The binder covers a highly charged surface of UPF0305 protein MK0666 from Methanopyrus kandleri, where helices, loops and short strands present acidic side chains interspersed with arginines.

Target sequence: MLRRDAWRQARFVHPRSYREKILRSLFFALTARINQMRRLDPEEYPEDPIEGYDRFLEIVREYAEDPDYDSPLLLLYESLSAAYAIFLRGEPVHPPGTEFPGVGKVRRTDDCYYCPIKERREDQPGSFCTLCPAEQDPEVVS

Starting antibody Fv: VH: QITLKESGPTLVKPTQTLTLTCTVSGFLLTDYAVNWIRQPPGKALEWLGVINDDGNKYYNAAFMSRLTITKDNSKNQVVLTMNNMDPVDTATYYCARRHANPSRRFALYWGQGTLVTVSS VL: DIQMTQSPSSLSASVGDRVTITCKASQDINKKLAWYQQKPGKAPKLLIYDASKRFTGVPDRFSGSGYGTDFTFTISSLQPEDIATYFCQQYLNSRITFGQGTKLEIK

In silico complex, binder last:
């Protein structure tokens, strides 16, 4: 599948086109979160049970049942990245600086995060937006 | 093993600039925020400011005109600079690491503290 | 800035006593409150976060409760090693603030 090949290419190729820049950016963003997760100390997280975990699993199942997803590895990376962001970092599922062309980008302020697409996406099957700590960006017109 | 250690102890004359270096080990400064907090002898803790994982800084309003916090991620150092020191600034100064979750703004690991004395 | 008013300022109790310390916030801070123990000559140690959750390794005689503006910290059965100053701290936003502290002594 092209996504697995694109993963390998993004890792080893200087970006020469817009598509190569996007694929390289996706590779590094997902990998950075996985590496950060490996550095966490479990003793700093004494919680049991984790609030929202059952809803997260339902969303992952909805994601896995989407016929447009044909890469188990990408599903795993996206799900792990989302779990890390939501439950361990308290960060937006889409990292700050993520652009949604024609709409806006994810912003970090001193107190919170803003997402340009939360209200558009939160009712869709497989969407993590209901668990995402980012608020809808009030400067973005729906 | 997570450690934080403040430079010092330091003796500073009134009006001089204080510079303290917090050297950290066992974690990345790109993953965690670090606070500066002081405690005058026999008195309450005073939060001075924080430098976040992303490099943004937030200061206590009472000190922000004379306070600067910087860091060098590759050297594992967080630096406090405080201008125009006065004898009332005599205190033990701590650096303290936050939880990884940005909304959990409590301090988990503290340095041993360093005494800063301001006198002529 | 959010002011934290802690009471009492000092307290003397006997081993085995139940000890209660309060913190009042100048505005609603939800559950964003931590309690610390500071022994003489040492840095503070986190005991309670999110008003009521014990951090890892903290004995179960330490507990916290409250929501909004009024918070309570309790030691259910005071031990000799609990001699310390106890502080609350709010973390609703980036500009964290501490209570004045409660010095706890054993009779």
């Amino acid at each position: 599948m092209l996504r697995r090949d694109a993963w390998r290419q993004a890792r080893f190729v200087h970006p020469r086109s817009y598509r190569e820049k996007i694929l390289r950016s996706l590779f590094f963003a997902l990998t950075a979160r996985i590496n950060q997760m490996r550095r966490l100390d479990p003793e700093e997280y004494p919680e049991d049970p984790i609030e929202g975990y059952d809803r997260f699993l339902e969303i992952v199942r909805e994601y896995a049942e989407d016929p447009d997803y044909d890469s188990p590895l990408l599903l795993l990376y996206e799900s792990l990245s989302a779990a890390y962001a939501i439950f361990l970092r308290g960060e937006p599922v889409h990292p700050p600086g993520t652009e949604f062309p024609g709409v806006g980008k994810v912003r970090r302020t001193d107190d919170c995060y803003y997402c340009p697409i939360k209200e558009r996406r939160e009712d869709q099957p497989g969407s993590f937006c209901t668990l995402c700590p980012a608020e809808q960006d009030p400067e973005v017109v729906s | 093993q997570i450690t934080l250690k403040e430079s010092g102890p330091t003796l500073v004359k009134p009006t001089q600039t204080l510079t303290l270096t917090c050297t950290v080990s066992g974690f990345l400064l790109t993953d965690y925020a670090v606070n500066w907090i002081r405690q005058p002898p026999g008195k309450a803790l005073e939060w001075l400011g924080v430098i976040n994982d992303d490099g943004n800084k937030y200061y206590n309003a009472a000190f922000m005109s004379r306070l600067t916090i910087t860091k060098d991620n590759s050297k594992n150092q967080v630096v406090l600079t405080m201008n125009n020191m006065d004898p009332v600034d005599t205190a033990t100064y701590y650096c303290a690491r936050r939880h990884a979750n940005p909304s959990r703004r409590f301090a988990l690991y503290w340095g041993q503290g360093t005494l800063v004395t301001v006198s002529s | 800035d959010i002011q934290m008013t802690q009471s009492p300022s000092s307290l003397s109790a006997s081993v085995g006593d139940r000890v209660t310390i309060t913190c009042k916030a100048s505005q609603d801070i939800n559950k964003k409150l931590a309690w610390y123990q500071q022994k003489p000559g040492k840095a503070p140690k986190l005991l309670i976060y999110d008003a009521s959750k014990r951090f890892t390794g903290v004995p179960d005689r330490f507990s916290g409760s409250g929501y909004g503006t009024d918070f309570t910290f309790t030691i259910s059965s005071l031990q000799p090693e609990d001699i310390a100053t106890y502080f609350c701290q709010q973390y609703l936003n980036s500009r964290i603030t501490f209570g004045q502290g409660t010095k706890l002594e054993i009779k």

Numbering runs sequentially along each chain and follows no antibody scheme. Every structure and effect described here comes from a computed model of the interface, not from measurement. Each step is compared with the working design, the best so far.

## Step 1: Three binder loops

Heavy-chain N56→D/S103→A and light-chain R95→H replace residues with no steady target contact. Together they have a neutral predicted influence on binding. The new side chains make no lasting contact either, which probably explains the result, and the starting design stays.

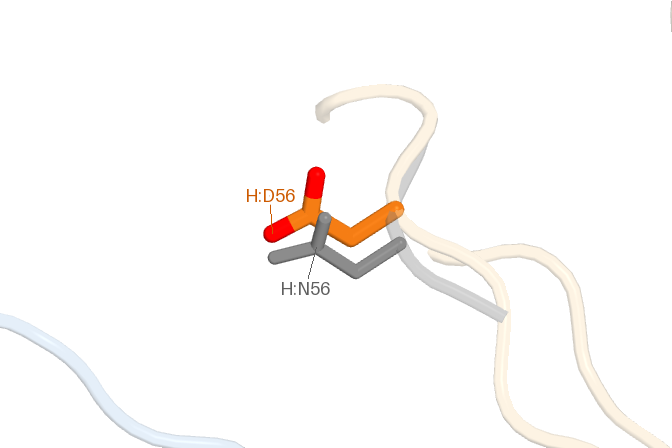
Heavy-chain N56→D, with the old side chain gray and the new one orange; target residues, blue in close-ups, are too distant to be drawn. In every panel, a dashed line is a polar contact in that particular model; the text counts only contacts that most of the models share.

## Step 2: Heavy-chain 32

Heavy-chain Y32→L removes a ring that grazes target L40 and E44. The predicted effect on binding is detrimental, so tyrosine stays. Leucine only brushes target R89. The ring may help shape or seat the loop, since its light contacts hardly explain the loss.

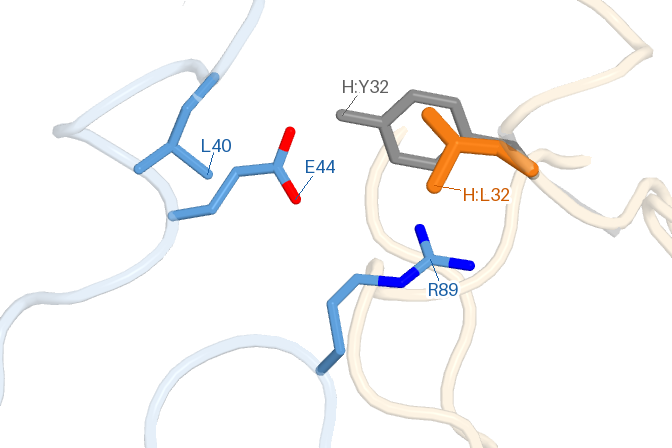
Heavy-chain Y32→L with target L40, E44 and R89.

## Step 3: Heavy-chain 101

Heavy-chain N101→K changes a residue resting against target R89. I'd call it neutral for predicted binding, and it is not kept. Lysine lies along target L88, R89 and G90 and hydrogen-bonds to the F87 backbone. The cost of ordering a long side chain may cancel these additions.

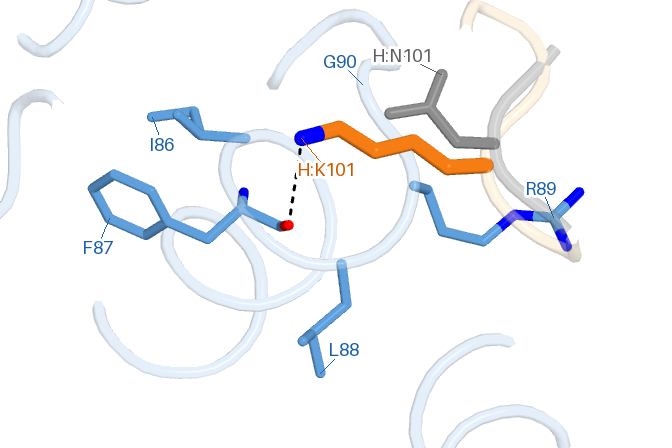
Heavy-chain N101→K with target I86 through G90.

## Step 4: Light-chain 94

Light-chain S94→R replaces a serine that hydrogen-bonds to target D111 through both backbone and side chain. Incorporating it is expected to reduce affinity sharply, and it is dropped. The complex cannot be modelled with confidence, so the new contacts are unknown. Arginine may be too bulky here, despite complementing the aspartate's charge.

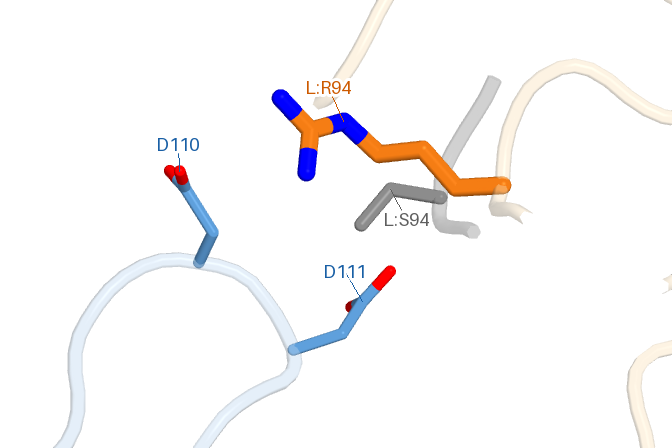
Light-chain S94→R with target D110 and D111.

## Step 5: Heavy-chain 32 and 52, light-chain 55

Heavy-chain Y32→L/N52→D accompanies light-chain F55→Q. The tyrosine grazes target L40 and E44, the asparagine grazes R108, and the phenylalanine lies against E44 and P46. The set is a predicted loss for binding and is discarded.

Heavy-chain D52 forms a salt bridge with target R108, but its neighbours D53 and D54 lose theirs. Light-chain Q55 trades ring packing for a hydrogen bond to the target E43 backbone. Heavy-chain Y32→L, already unfavorable alone, could account for the decline.

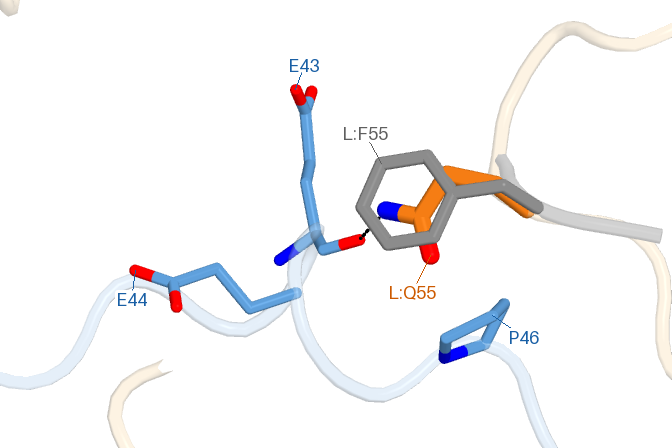
Light-chain F55→Q with target E43, E44 and P46.

## Step 6: Heavy-chain 104

Heavy-chain R104→H alters a CDR-H3 residue with no stable target partner. Predicted affinity afterward is reduced, so arginine stays. Histidine finds no partner either, while heavy-chain D53 loses its salt bridge to target R89 and light-chain F55 leaves target P46. The effect may be indirect, through loop shape or loss of positive charge near an acidic surface.

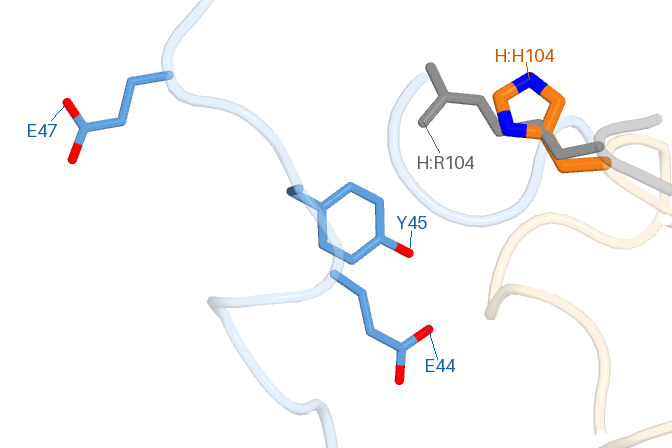
Heavy-chain R104→H with target E44, Y45 and E47.

## Step 7: Heavy-chain 52 and 103

Heavy-chain N52→R/S103→R replaces an asparagine skimming target R108 and a serine without steady contact. The pair has a neutral influence on modelled binding and is set aside. Heavy-chain R52 hydrogen-bonds to the target backbone at T109 and D110, and heavy-chain R103 does so at P133. However, R52 also presses against target R108, and that repulsion may offset the new bonds.

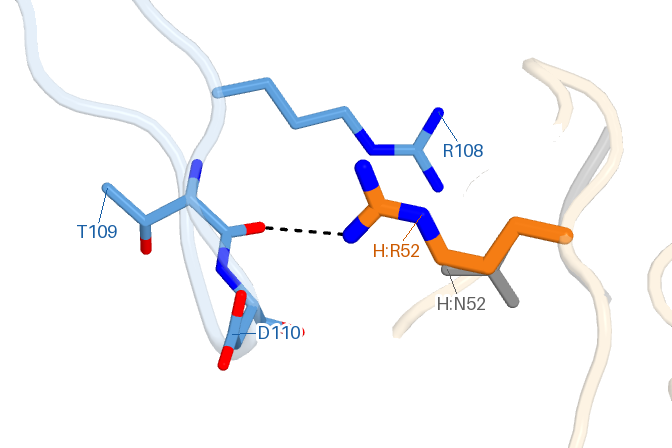
Heavy-chain N52→R with target R108, T109 and D110.

## Step 8: Heavy-chain 30, light-chain 53 and 55

Heavy-chain T30→I joins light-chain K53→R/F55→A. Of the old residues, only the phenylalanine engages the target, at E44 and P46. The computed effect on binding is neutral, leaving the working design as it is. Light-chain A55 loses that packing, light-chain R53 forms a salt bridge with target E47, and heavy-chain I30 brushes target Q36 and R39. The bridge may compensate for the missing ring.

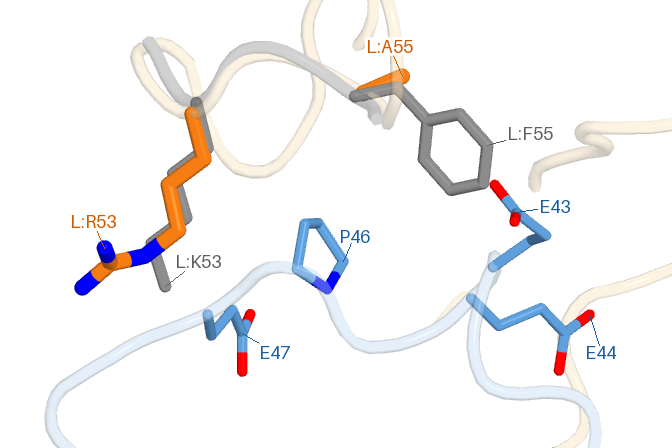
Light-chain K53→R/F55→A with target E43, E44, P46 and E47.

## Step 9: Light-chain 31

Light-chain K31→D reverses the charge of a residue with no persistent target contact. On the prediction, I'd call it neutral for binding, and lysine stays. Aspartate also remains unengaged, which is probably why this design tolerates it.

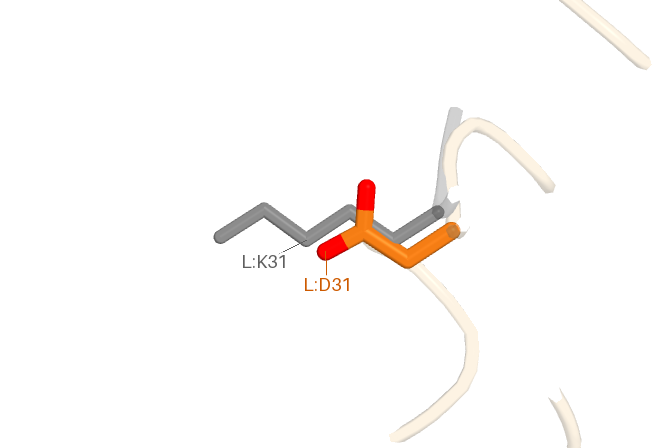
Light-chain K31→D, with no target residue near enough to be drawn.

## Step 10: Heavy-chain 102

Heavy-chain P102→K replaces a proline in glancing contact with target R89, G90, E91, R108 and Y113. Incorporating it is predicted to boost affinity greatly, and it enters the working design.

Lysine packs against target R89 and E91, forms a salt bridge with E91, and makes a backbone-to-backbone hydrogen bond with R89. Proline lacks an amide hydrogen and restricts the backbone, so replacing it plausibly lets the loop pair with the target's main chain. These gains appear to outweigh the nearby positive charge of target R89.

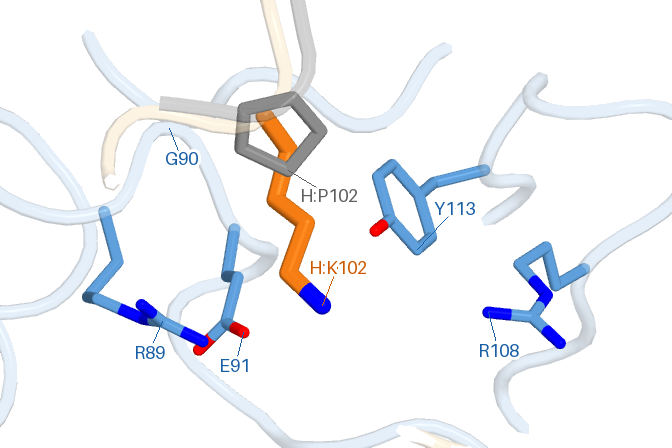
Heavy-chain P102→K with target R89, G90, E91, R108 and Y113.

## Step 11: Heavy-chain 33 and 56, light-chain 96

Heavy-chain A33→L/N56→D comes with light-chain I96→V. Beforehand, only the asparagine reaches the target, grazing R108. The combination is a predicted gain for binding, and all three mutations are carried forward.

Heavy-chain L33 lightly touches target D111, while the other two new residues make no steady contact. Elsewhere, heavy-chain R98 gains a salt bridge to target D111 and heavy-chain D31 a hydrogen bond to target Q36. The loops may settle differently, but no single mutation can take the credit.

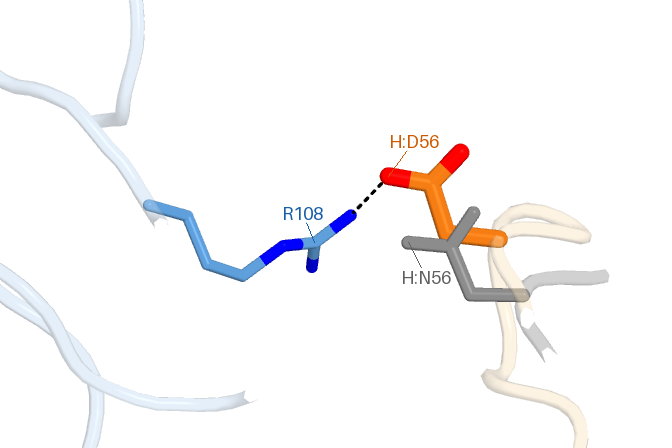
Heavy-chain N56→D with target R108.

## Step 12: Heavy-chain 33, 56 and 102

Heavy-chain L33→A/D56→N/K102→N changes the leucine near target D111, the unengaged aspartate, and the lysine bonded to target R89 and E91. Modelled affinity afterward is slightly reduced, so the working design stands.

The two restored residues make no steady contact. Heavy-chain N102 keeps the backbone bond to target R89 and hydrogen-bonds to E91 and Y113. So small a loss suggests that much of lysine's advantage over proline lies in backbone pairing, with its charge less essential.

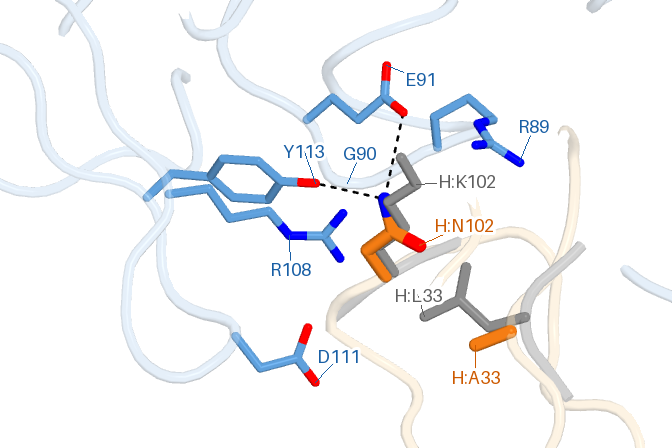
Heavy-chain L33→A/K102→N with target R89, E91, R108, D111 and Y113.

## Step 13: Heavy-chain 52 and 107

Heavy-chain N52→D/A107→L replaces an asparagine brushing target R108 and D111 and an alanine without steady contact. I'd call the pair a narrow winner for predicted binding, and both mutations are kept.

Heavy-chain D52 forms a salt bridge with target R108, and heavy-chain D53 regains the one it lost in step 10. Unlike in step 5, the neighbouring aspartates now share the arginine. That is a plausible source of the gain, although heavy-chain L107, which has no target partner, could contribute indirectly.

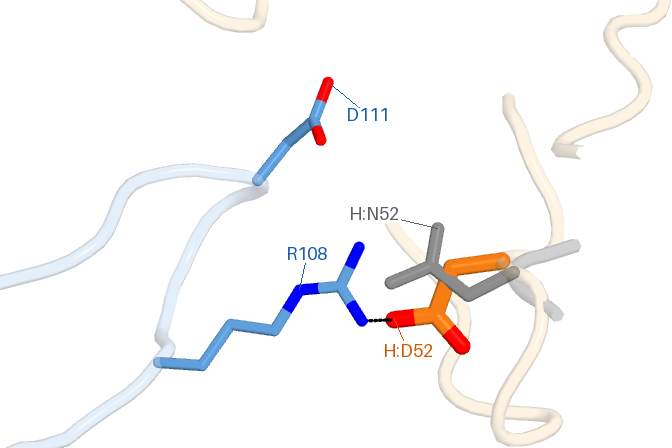
Heavy-chain N52→D with target R108 and D111.

## Step 14: Heavy-chain 101

Heavy-chain N101→S shortens a side chain lying against target R89. The computed effect on binding is detrimental, and asparagine stays. Serine still meets target R89 and adds a hydrogen bond to the G90 backbone, but heavy-chain D31 and D53 lose their bonds to target Q36 and R108, respectively. Since lysine is tolerated in step 3, serine may be too small to hold the loop in place.

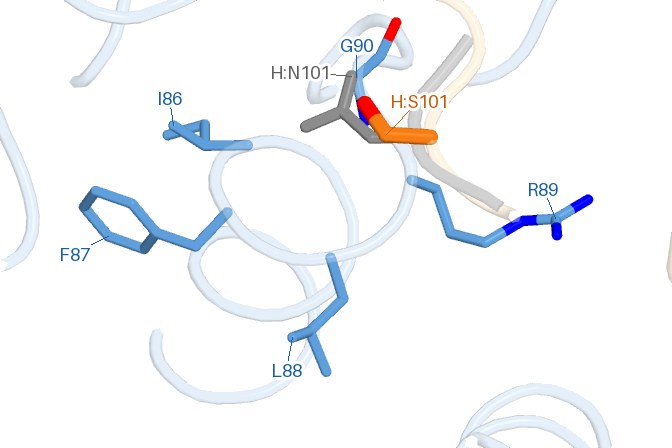
Heavy-chain N101→S with target I86 through G90.

## Step 15: Heavy-chain 97, 100 and 102

Heavy-chain R97→H/A100→E/K102→R alters three bonded residues. The arginine pairs with target E44, the lysine pairs with E91, and both alanine and lysine bond to R89 through their backbones. Incorporating the set is predicted to reduce affinity severely, and it is rejected.

No reliable model of the complex emerges. Losing the charge facing target E44 or adding an acid near it could each hurt, but the causes cannot be separated.

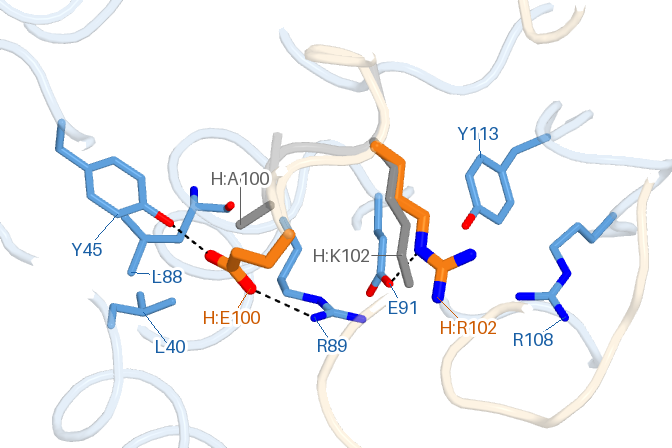
Heavy-chain A100→E/K102→R with target L40, Y45, R89, E91 and R108.

## Step 16: Heavy-chain 101 and 102

Heavy-chain N101→H/K102→P replaces the asparagine against target R89 and the lysine engaging R89, E91 and Y113. The pair is a large predicted loss for binding and is dropped.

Histidine rests on target R89 and G90, while proline meets only G90. The lysine's bonds vanish, as does the backbone bond from heavy-chain A100 to target R89. This mirrors step 10 and points to proline, though histidine may share the blame.

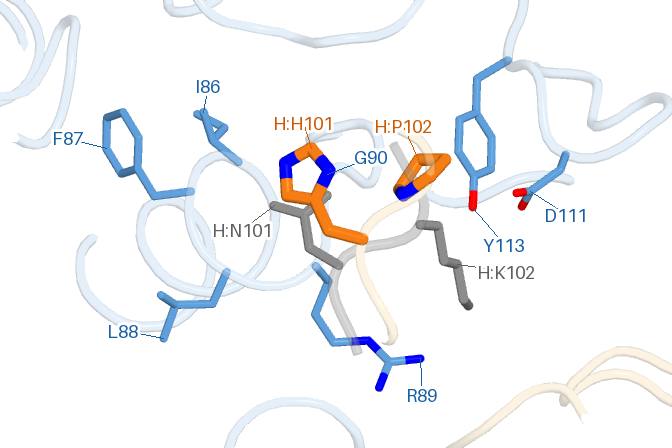
Heavy-chain N101→H/K102→P with target I86 through G90, D111 and Y113.

## Step 17: Heavy-chain 32 and 100

Heavy-chain Y32→M/A100→T changes the tyrosine grazing target R39, L40 and E44 and the alanine whose backbone bonds to R89. I'd call this a loser for predicted binding, and neither mutation is kept.

Threonine preserves that bond and adds contacts with target L40 and E44, while methionine only skims E44 and R89. Heavy-chain D31 and D53 lose their bonds to target Q36 and R108. Removing the ring may again be responsible, so threonine's own effect remains unclear.

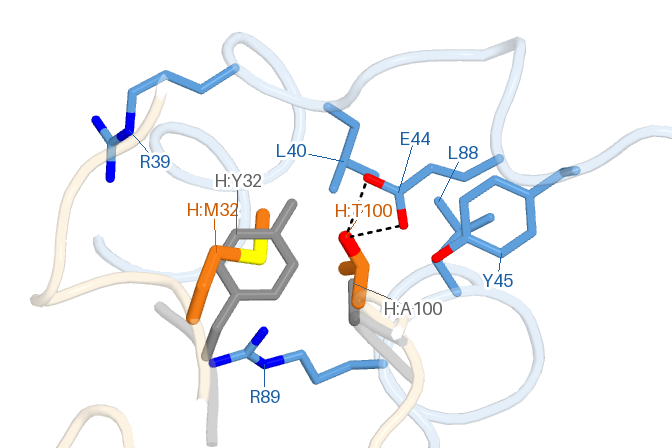
Heavy-chain Y32→M/A100→T with target R39, L40, E44 and R89.

## Step 18: Heavy-chain 32, 97 and 103

Heavy-chain Y32→I/R97→H/S103→Q replaces the same tyrosine, the arginine paired with target E44, and a serine brushing G90 and P133. Predicted affinity afterward is reduced, and the working design is retained.

Isoleucine makes no steady contact, histidine offers target E44 a hydrogen bond in place of the salt bridge, and glutamine bonds to the G90 backbone. Heavy-chain L28 also leaves target R39. The lost ring and charge probably outweigh what glutamine adds.

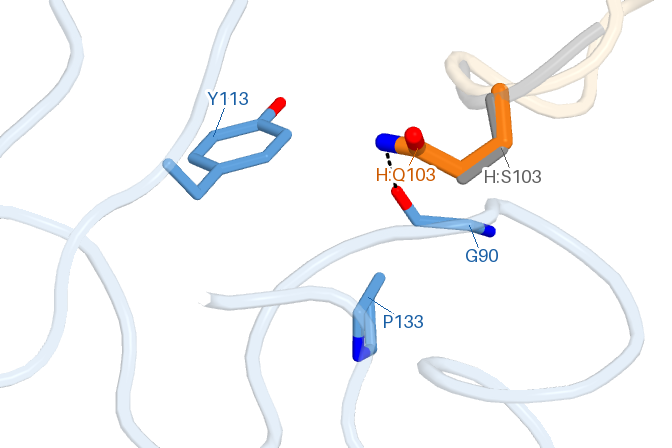
Heavy-chain S103→Q with target G90, Y113 and P133.

## The resulting design and the target's preferences

The best design is that of step 13, carrying heavy-chain A33→L/N52→D/N56→D/P102→K/A107→L and light-chain I96→V. Its predicted binding is far better than the starting design's, and its interface is modelled with confidence.

Final sequences: VH: QITLKESGPTLVKPTQTLTLTCTVSGFLLTDYLVNWIRQPPGKALEWLGVIDDDGDKYYNAAFMSRLTITKDNSKNQVVLTMNNMDPVDTATYYCARRHANKSRRFLLYWGQGTLVTVSS VL: DIQMTQSPSSLSASVGDRVTITCKASQDINKKLAWYQQKPGKAPKLLIYDASKRFTGVPDRFSGSGYGTDFTFTISSLQPEDIATYFCQQYLNSRVTFGQGTKLEIK

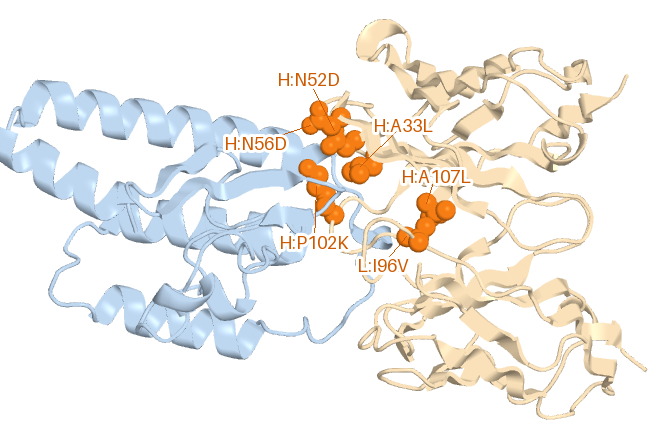
The final complex, with the target pale blue, the binder pale orange, and side chains that differ from the start shown as orange spheres.

The predictions favor a CDR-H3 whose backbone bonds to target R89 through heavy-chain 100 and 102. Position 102 does best with a polar side chain that reaches target E91, with lysine giving the clearest gain and asparagine appearing to come close.

They also favor matching charge patch by patch. Heavy-chain D31 and D52 through D54 meet target R39, R89 and R108. Heavy-chain R97, R98, R104 and R105 meet target E44, E47 and D111, while light-chain K31 and K53 meet target E51. Light-chain Y49 and F55 cover target P46 with aromatic rings, although F55 appears replaceable in some combinations.

The modelled results argue for keeping an aromatic ring at heavy-chain 32, arginine at heavy-chain 104 and probably 97, and a small polar residue at light-chain 94. They argue against proline at heavy-chain 102, serine at heavy-chain 101 and arginine at light-chain 94. Extra local contacts often bring no predicted benefit, so each mutation is best judged together with the bonds it preserves or disturbs elsewhere.